# Antibody Fv design against AlpA

The target is the DNA-binding transcriptional regulator AlpA from Micromonosporaceae.

Target sequence: MAELPPPDELVGAQEIGKLLGTAKGRTKQLMASRTFPEPYVRLAGGGVWLKSEVMAWAAKHRRPRPGSDEDDQA

Starting Fv, numbered sequentially along each chain: VH: EVQLLESGGGLVQPGGSLRLSCAASGFDIDENYMAWVRQAPGKGLEWVSRINAGIDAAHYADSVKGRFTISRDNSKNTLYLQMNSLRAEDTAVYYCAGPIIDYDDDSPFESRLNFAHWGQGTLVTVSS VL: DIQMTQSPSSLSASVGDRVTITCRASQSISDNLAWYQQKPGKAPKLLIYKASTLQTGVPSRFSGSGSGTEFSLTISGLQPDDFATYYCQQNLRRLVTFGQGTKVEIK

Computed backbone of the complex, before any changes:
Amino acid sequence: MAELPPPDELVGAQEIGKLLGTAKGRTKQLMASRTFPEPYVRLAGGGVWLKSEVMAWAAKHRRPRPGSDEDDQA
Amino acid sequence: EVQLLESGGGLVQPGGSLRLSCAASGFDIDENYMAWVRQAPGKGLEWVSRINAGIDAAHYADSVKGRFTISRDNSKNTLYLQMNSLRAEDTAVYYCAGPIIDYDDDSPFESRLNFAHWGQGTLVTVSS
Amino acid sequence: DIQMTQSPSSLSASVGDRVTITCRASQSISDNLAWYQQKPGKAPKLLIYKASTLQTGVPSRFSGSGSGTEFSLTISGLQPDDFATYYCQQNLRRLVTFGQGTKVEIK
């Protein structure tokens, strides 16, 4: 049996928005990216992702702060 | 057009190592989930490994964990399977597989998890 | 681990017949199921994904149905080109599982 992730490793879309520092609409746009990690598991109510993979993705695909406000505008 | 071309198969002794390559054209492997699927002679399909788009997270069938490593070189648009500690039961045709590339659906994850593109396969024979 | 069981293991049918192949998952996979066709010496070909969505270029005589744990592939009006082995595949989680295959032989 594969080892289960620790509970604090599991994140849904709302938690991903908090991790990325983005509003709901921008979070959905980022999660639709072709490079965004696949969910750990897909449930009837939505996907569950691994926090470590979301953060690894963000480090590679999000630019460091300053001089960029595009992610906060709708 | 999408093309996948495997290479690196051959005859190897038990305990040996072999590295398979899959050259991709017509799409970027760093934006797509890629997989290896094998088929032993006269048998069914067996998924071996998959690598995530955009990050280096990889997943393996239990039968190969600890012995096989999937990787990619984005500068060469090439997927790899490093096979170590080979066993007779690893004898198979190994296919490189890629997802549906052009999505217009509402469920991109399902489109990315289905194997729409396949190479011709490369034969690995593990025999003393 | 999600096990996929196909039935029958093989079947014989005549050109023009309607044939149905079933695939059962050991737990609910919602609609996370694909069907593949494979001819001898060739790579598999994706026929259907998301249980019932026909892949581009696949003839409309192929159809898929089901959700949860029970799925079917139907070929309406079997053609000589349809002589092949068919596999179902679940992709609910990151671990992929194929069914054992169903060989369709022309009588």

Every structure and binding outcome here comes from computational prediction, not measurement.

Step 1. The variant with heavy-chain A57S and light-chain L92Q, R94I and L95F is predicted to bind better than the starting reference. Heavy-chain S57 adds a hydroxyl that hydrogen-bonds to target E53. Light-chain I94 gives up arginine's salt bridges to target E38 and E53 but pairs backbones with target Y40. Light-chain Q92 pairs likewise with target R42, and light-chain F95 rests against target Y40. Gripping this strand may outweigh the lost charge pairs. The variant becomes the reference.

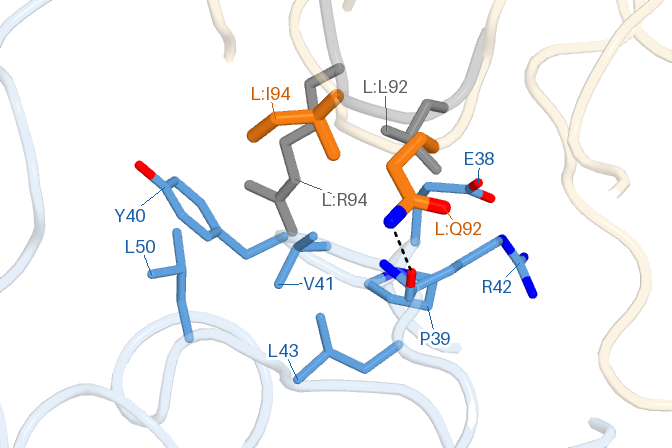
Light-chain R94I and L92Q beside target E38, Y40 and R42, with old side chains gray, new ones orange and target residues blue. Each close-up shows one of several predicted models, with close polar atoms joined by dashes; the text counts only contacts that most of the models share.

Step 2. Predicted binding strength with heavy-chain G54T and S57G and light-chain R93S and F95L is far lower than for the reference. No reliable pose emerges. Removing the hydroxyl that serves target E53 and the ring against target Y40 may contribute. The reference stays.

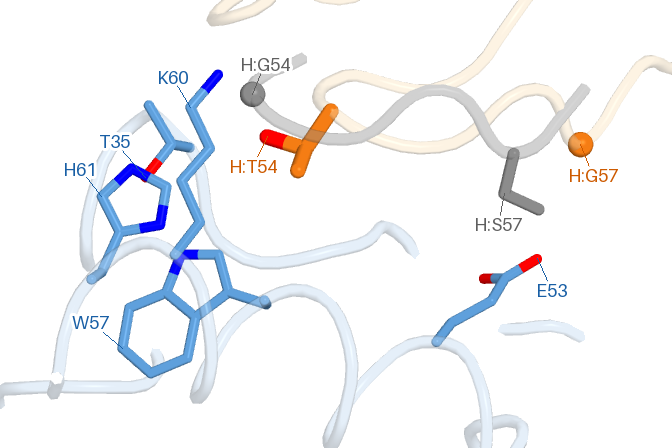
Heavy-chain G54T and S57G near target E53, K60 and H61.

Step 3. With heavy-chain N52H, I101T and P108Y and light-chain N91Q, the binder is expected to bind less avidly. In the reference, heavy-chain N52 hydrogen-bonds to target E53, a geometry histidine may not reproduce. The variant's placement is too uncertain to confirm this, and it is dropped.

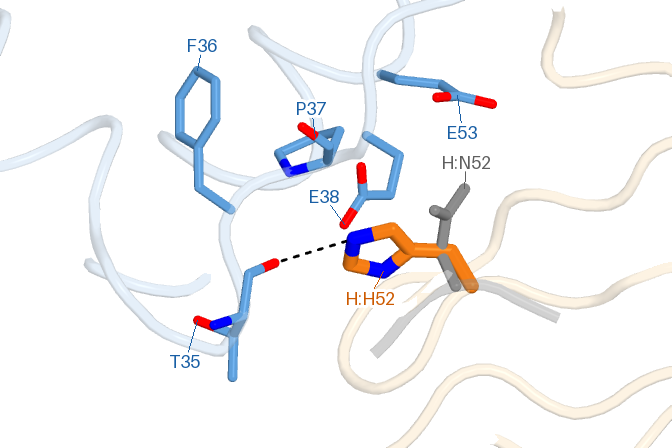
Heavy-chain N52H near target P37, E38 and E53.

Step 4. Following heavy-chain G54S, F109K and E110P and light-chain N32Y, the target is predicted to be bound far better than by the reference. Heavy-chain position 109 trades a backbone hydrogen bond with target R42 for a bond to the target S33 backbone. Heavy-chain S54 keeps glycine's backbone bond to target K60, and heavy-chain P110 makes no lasting contact. Light-chain Y32 lies against target R42 as asparagine did, perhaps offering its flat guanidinium a better surface. Elsewhere, heavy-chain D30 gains a salt bridge to target K60. No substitution can be credited alone, and all carry forward.

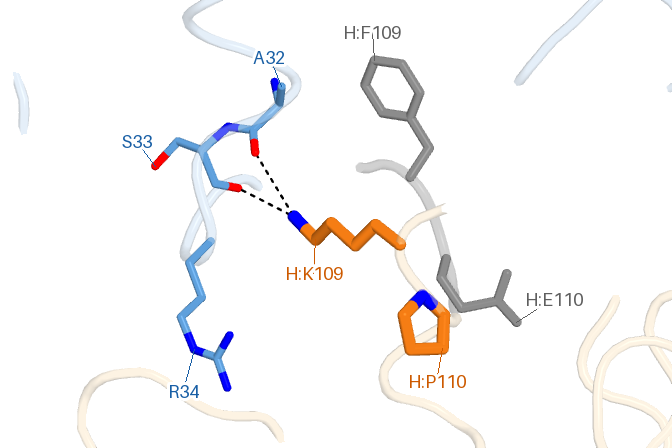
Heavy-chain F109K and E110P near target A32, S33 and R34, with the old binder laid onto the new pose.

Step 5. The variant with heavy-chain E31D, N32H, Y33W and R112T binds the target better, as modelled. Heavy-chain position 31 moves from target T35 to R34, which heavy-chain H32 also now reaches. Heavy-chain W33 still covers target E38 but lacks tyrosine's bond to its backbone. Heavy-chain T112 keeps a backbone bond to target E38 while losing arginine's salt bridge and other hydrogen bonds. The shorter side chain may make room for heavy-chain K109, which now pairs with target E38. This becomes the reference.

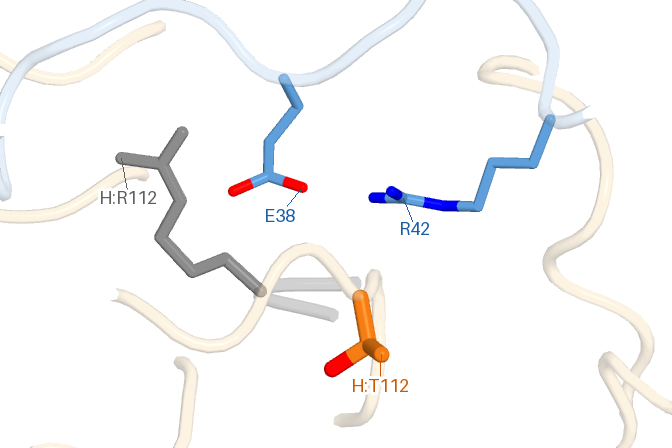
Heavy-chain R112T near target E38 and R42, with the old binder laid onto the new pose.

Step 6. Computed binding strength with heavy-chain R50N, Y103W and S111W and light-chain Y32E is far lower than for the reference. Heavy-chain W111 spreads over target E38, P39 and R42, replacing serine's backbone bond to R42. The pose shifts and heavy-chain T112 loses its bond to target E38, suggesting crowding. Light-chain E32 meets target R42 without forming a salt bridge. The reference stays.

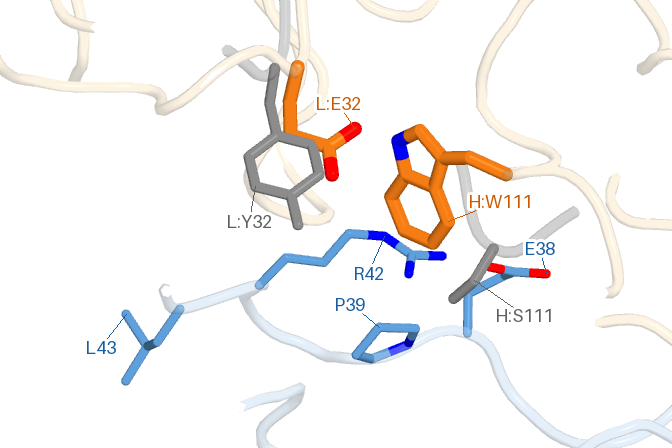
Heavy-chain S111W and light-chain Y32E beside target E38, P39 and R42.

Step 7. With heavy-chain N52F, Y103W and T112V and light-chain F95S, the binder is predicted to bind less avidly. Heavy-chain F52 and V112 replace hydrogen bonds to target E53 and E38, respectively, with nonpolar contact, probably a poor exchange beside carboxylates. Light-chain S95 loses the ring's contact with target Y40. Nothing carries forward.

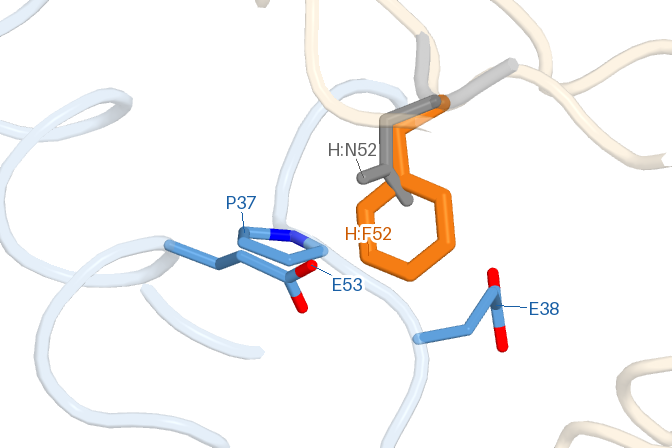
Heavy-chain N52F beside target P37, E38 and E53.

Step 8. Following heavy-chain D31H, H32Q and S57K and light-chain Q92M, the target is expected to be bound far worse than by the reference. No dependable pose is available. Methionine cannot copy glutamine's side-chain bond to the target R42 backbone, and lysine may be too long for serine's place beside target E53. The reference stays.

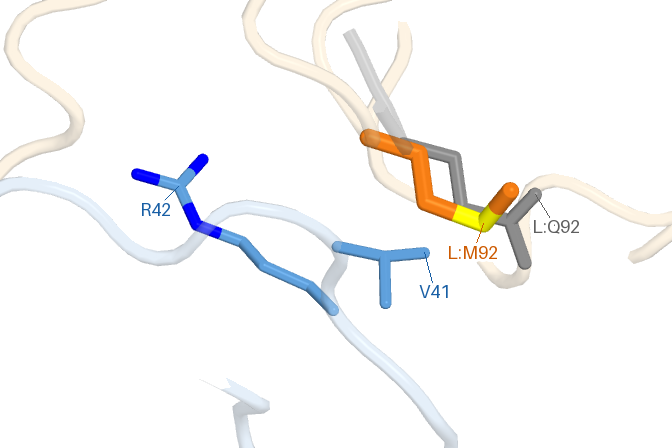
Light-chain Q92M near target V41 and R42.

Step 9. The variant with heavy-chain Y103F and T112V and light-chain Y32R and Q92T is predicted to bind far worse. Light-chain R32 puts a positive charge beside target R42, probably repelling it. Light-chain T92 keeps the backbone pairing but loses glutamine's other contacts with target V41 and R42. Heavy-chain F103 and V112 only graze target R34 and E38, respectively. The variant is dropped.

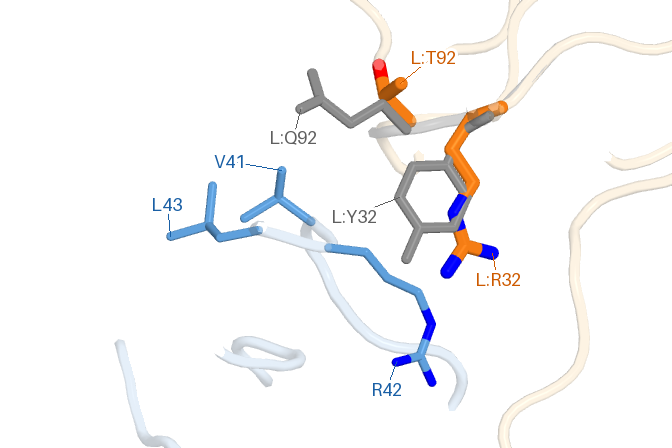
Light-chain Q92T and Y32R beside target V41, R42 and L43.

Step 10. Modelled binding strength with heavy-chain A53Y, S54H and T112R and light-chain Y32D is far lower than for the reference. Small heavy-chain A53 and S54 sit against target T35, where rings may not fit, although the variant's uncertain pose leaves the cause open. The reference stays.

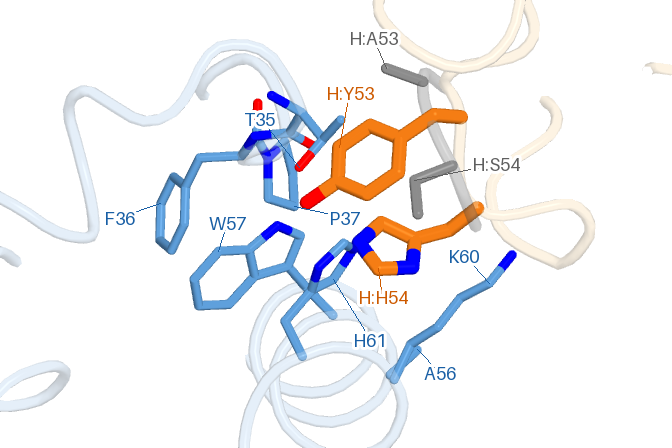
Heavy-chain S54H and A53Y near target T35, K60 and H61, with the variant laid onto the reference pose.

Step 11. With heavy-chain W33Y, K109S and T112R and light-chain I94R, the binder is expected to bind far less avidly. It cannot be placed with confidence. Serine cannot supply the salt bridge from heavy-chain K109 to target E38, and restoring starting residues at the other positions apparently does not compensate. Nothing carries forward.

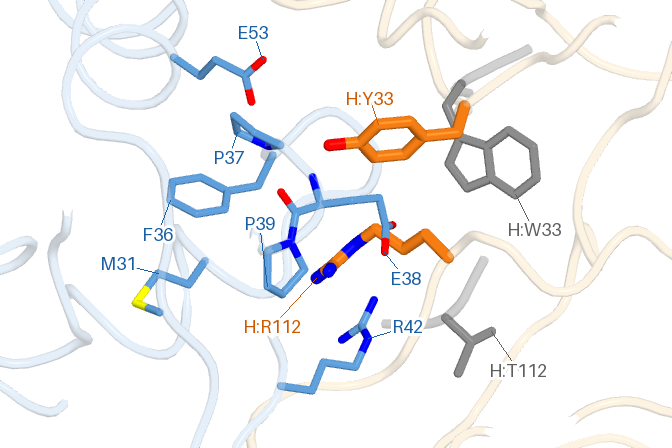
Heavy-chain T112R and W33Y near target F36, E38 and R42, with the variant laid onto the reference pose.

Step 12. Following heavy-chain D31Y and S111Y and light-chain Q92W and R93I, the target is predicted to be bound far worse than by the reference. Heavy-chain Y31 moves from target R34 to T35, and heavy-chain Y111 exchanges the backbone bond to target R42 for contact with target E38 and P39. Light-chain W92 loses target V41, and light-chain I94 no longer pairs backbones with target Y40. The added bulk may disturb alignment along this strand. The reference stays.

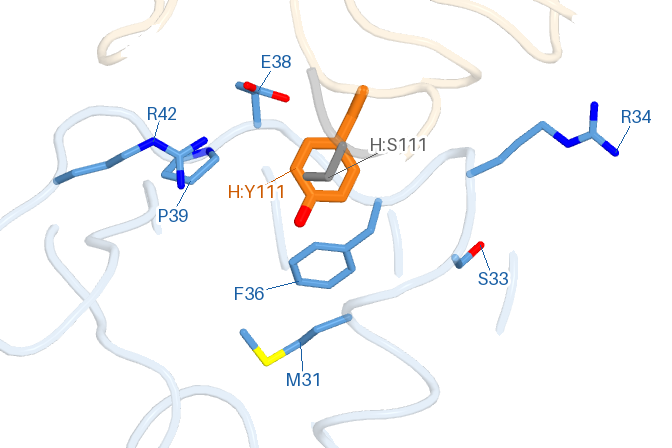
Heavy-chain S111Y near target E38, P39 and R42, with the old binder laid onto the new pose.

Step 13. The variant with heavy-chain D31E, N52A, S54G and K109S binds the target far worse, as computed. Shortening heavy-chain positions 52, 54 and 109 removes their hydrogen bonds to target E53, K60, H61 and F36 and the salt bridge to target E38. New salt bridges, from heavy-chain D30 to target K60 and heavy-chain R50 to target E53, seem insufficient replacements. The variant is dropped.

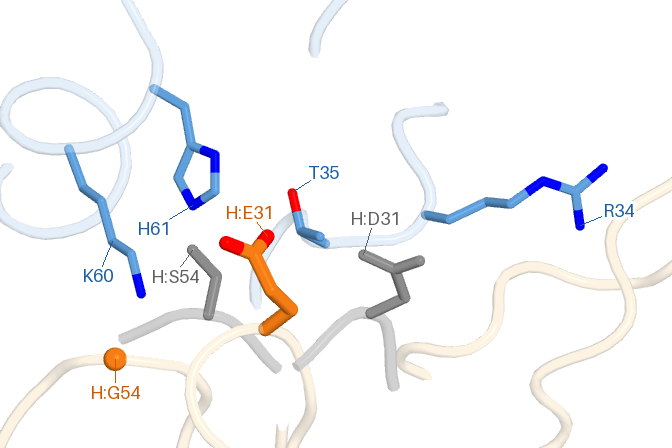
Heavy-chain S54G and D31E near target R34, T35, K60 and H61.

Step 14. Predicted binding strength with heavy-chain W33H, S54Q and H59N and light-chain Q92E is far lower than for the reference. Heavy-chain H33 leaves target E38 for F36 and P37, while heavy-chain Q54 and N59 lose hydrogen bonds to target H61 and E53, respectively. Light-chain E92 keeps the backbone pairing, but its carboxylate cannot donate glutamine's bond to the target R42 backbone. Bonds gained elsewhere apparently fall short, and the reference stays.

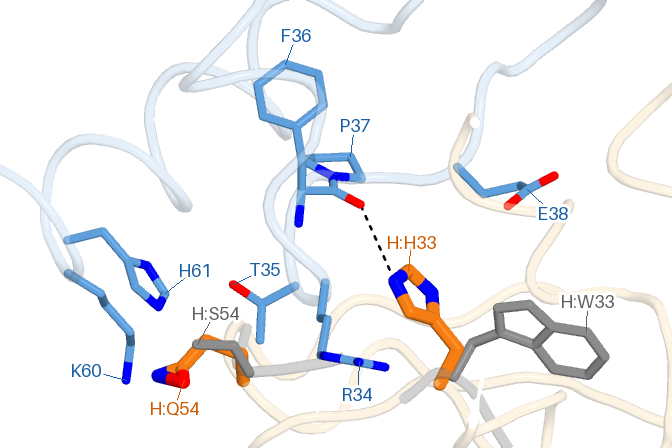
Heavy-chain S54Q and W33H near target F36, E38, K60 and H61.

Step 15. With heavy-chain H32V, A53N, Y103W and T112E, the binder is expected to bind far less avidly. Heavy-chain V32 loses target R34. Heavy-chain E112 loses the backbone bond to target E38, possibly through repulsion between the acids. These losses seem to outweigh new bonds from heavy-chain N53 to the backbone of target R34 and F36. Nothing carries forward.

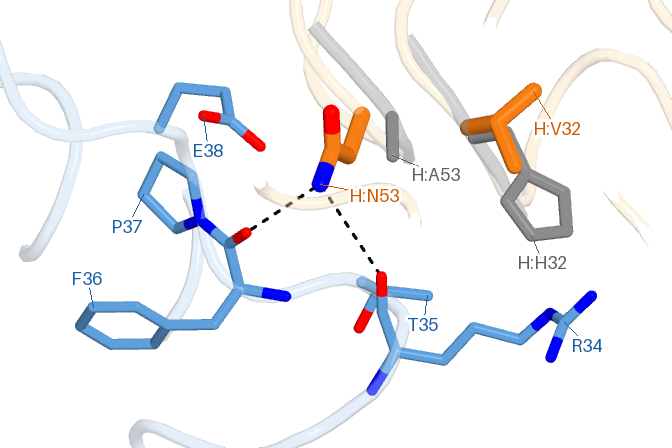
Heavy-chain A53N and H32V near target R34, T35 and F36.

Step 16. Following heavy-chain D31G, S111Y, T112V and L113F, the target is predicted to be bound far worse than by the reference. Heavy-chain G31 only skims target R34, and heavy-chain Y111 and V112 lose the backbone bonds to target R42 and E38, perhaps because the loop sits differently. Heavy-chain F113 touches target E38 as leucine did. The reference stays.

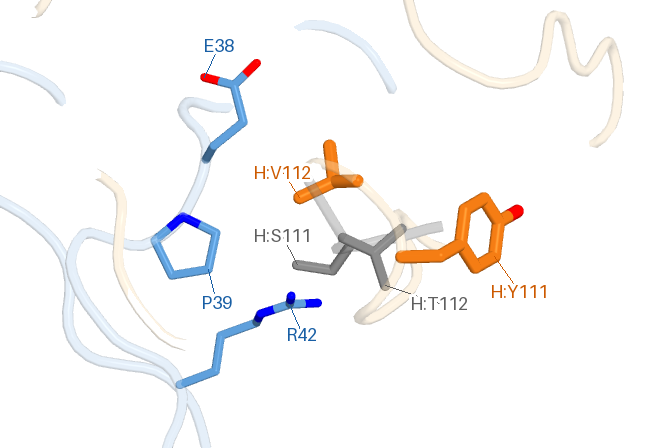
Heavy-chain S111Y and T112V near target E38, P39 and R42, with the old binder laid onto the new pose.

The best design is the step 5 variant, carrying the substitutions of steps 1, 4 and 5. It has a confidently modelled interface and is predicted to bind far better than the start.

Final sequence: VH: EVQLLESGGGLVQPGGSLRLSCAASGFDIDDHWMAWVRQAPGKGLEWVSRINASIDSAHYADSVKGRFTISRDNSKNTLYLQMNSLRAEDTAVYYCAGPIIDYDDDSPKPSTLNFAHWGQGTLVTVSS VL: DIQMTQSPSSLSASVGDRVTITCRASQSISDYLAWYQQKPGKAPKLLIYKASTLQTGVPSRFSGSGSGTEFSLTISGLQPDDFATYYCQQNQRIFVTFGQGTKVEIK

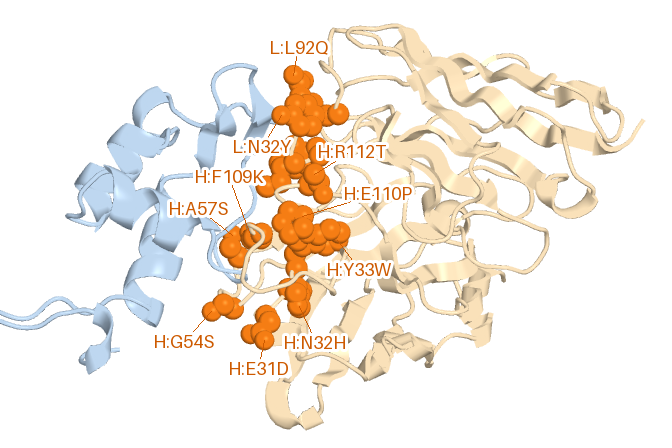
The final complex, with the target pale blue, the binder pale orange and side chains that differ from the start as orange spheres.

Because substitutions come in groups, preferences at single positions are inferences. Along the target's Y40–R42 strand, the predictions favor backbone pairing through light-chain Q92 and I94, an amide donor at light-chain 92, and aromatic rings at light-chain 32 and 95. Target E53 suits hydrogen-bonding side chains at heavy-chain N52, S57 and H59. Target E38 suits a lysine at heavy-chain 109, hydrophobic cover from heavy-chain W33 and L113, and a backbone bond from heavy-chain T112. Heavy-chain D31, H32 and Y103 surround target R34, while small heavy-chain A53 and S54 fit against target T35, the serine also bonding to target K60 and H61.

The predictions disfavor variants with large rings at heavy-chain 111, either charge at light-chain 32, or replacements for heavy-chain K109, heavy-chain T112 or light-chain Q92. Overall, they favor preserving the hydrogen-bond network over adding bulk or extra salt bridges.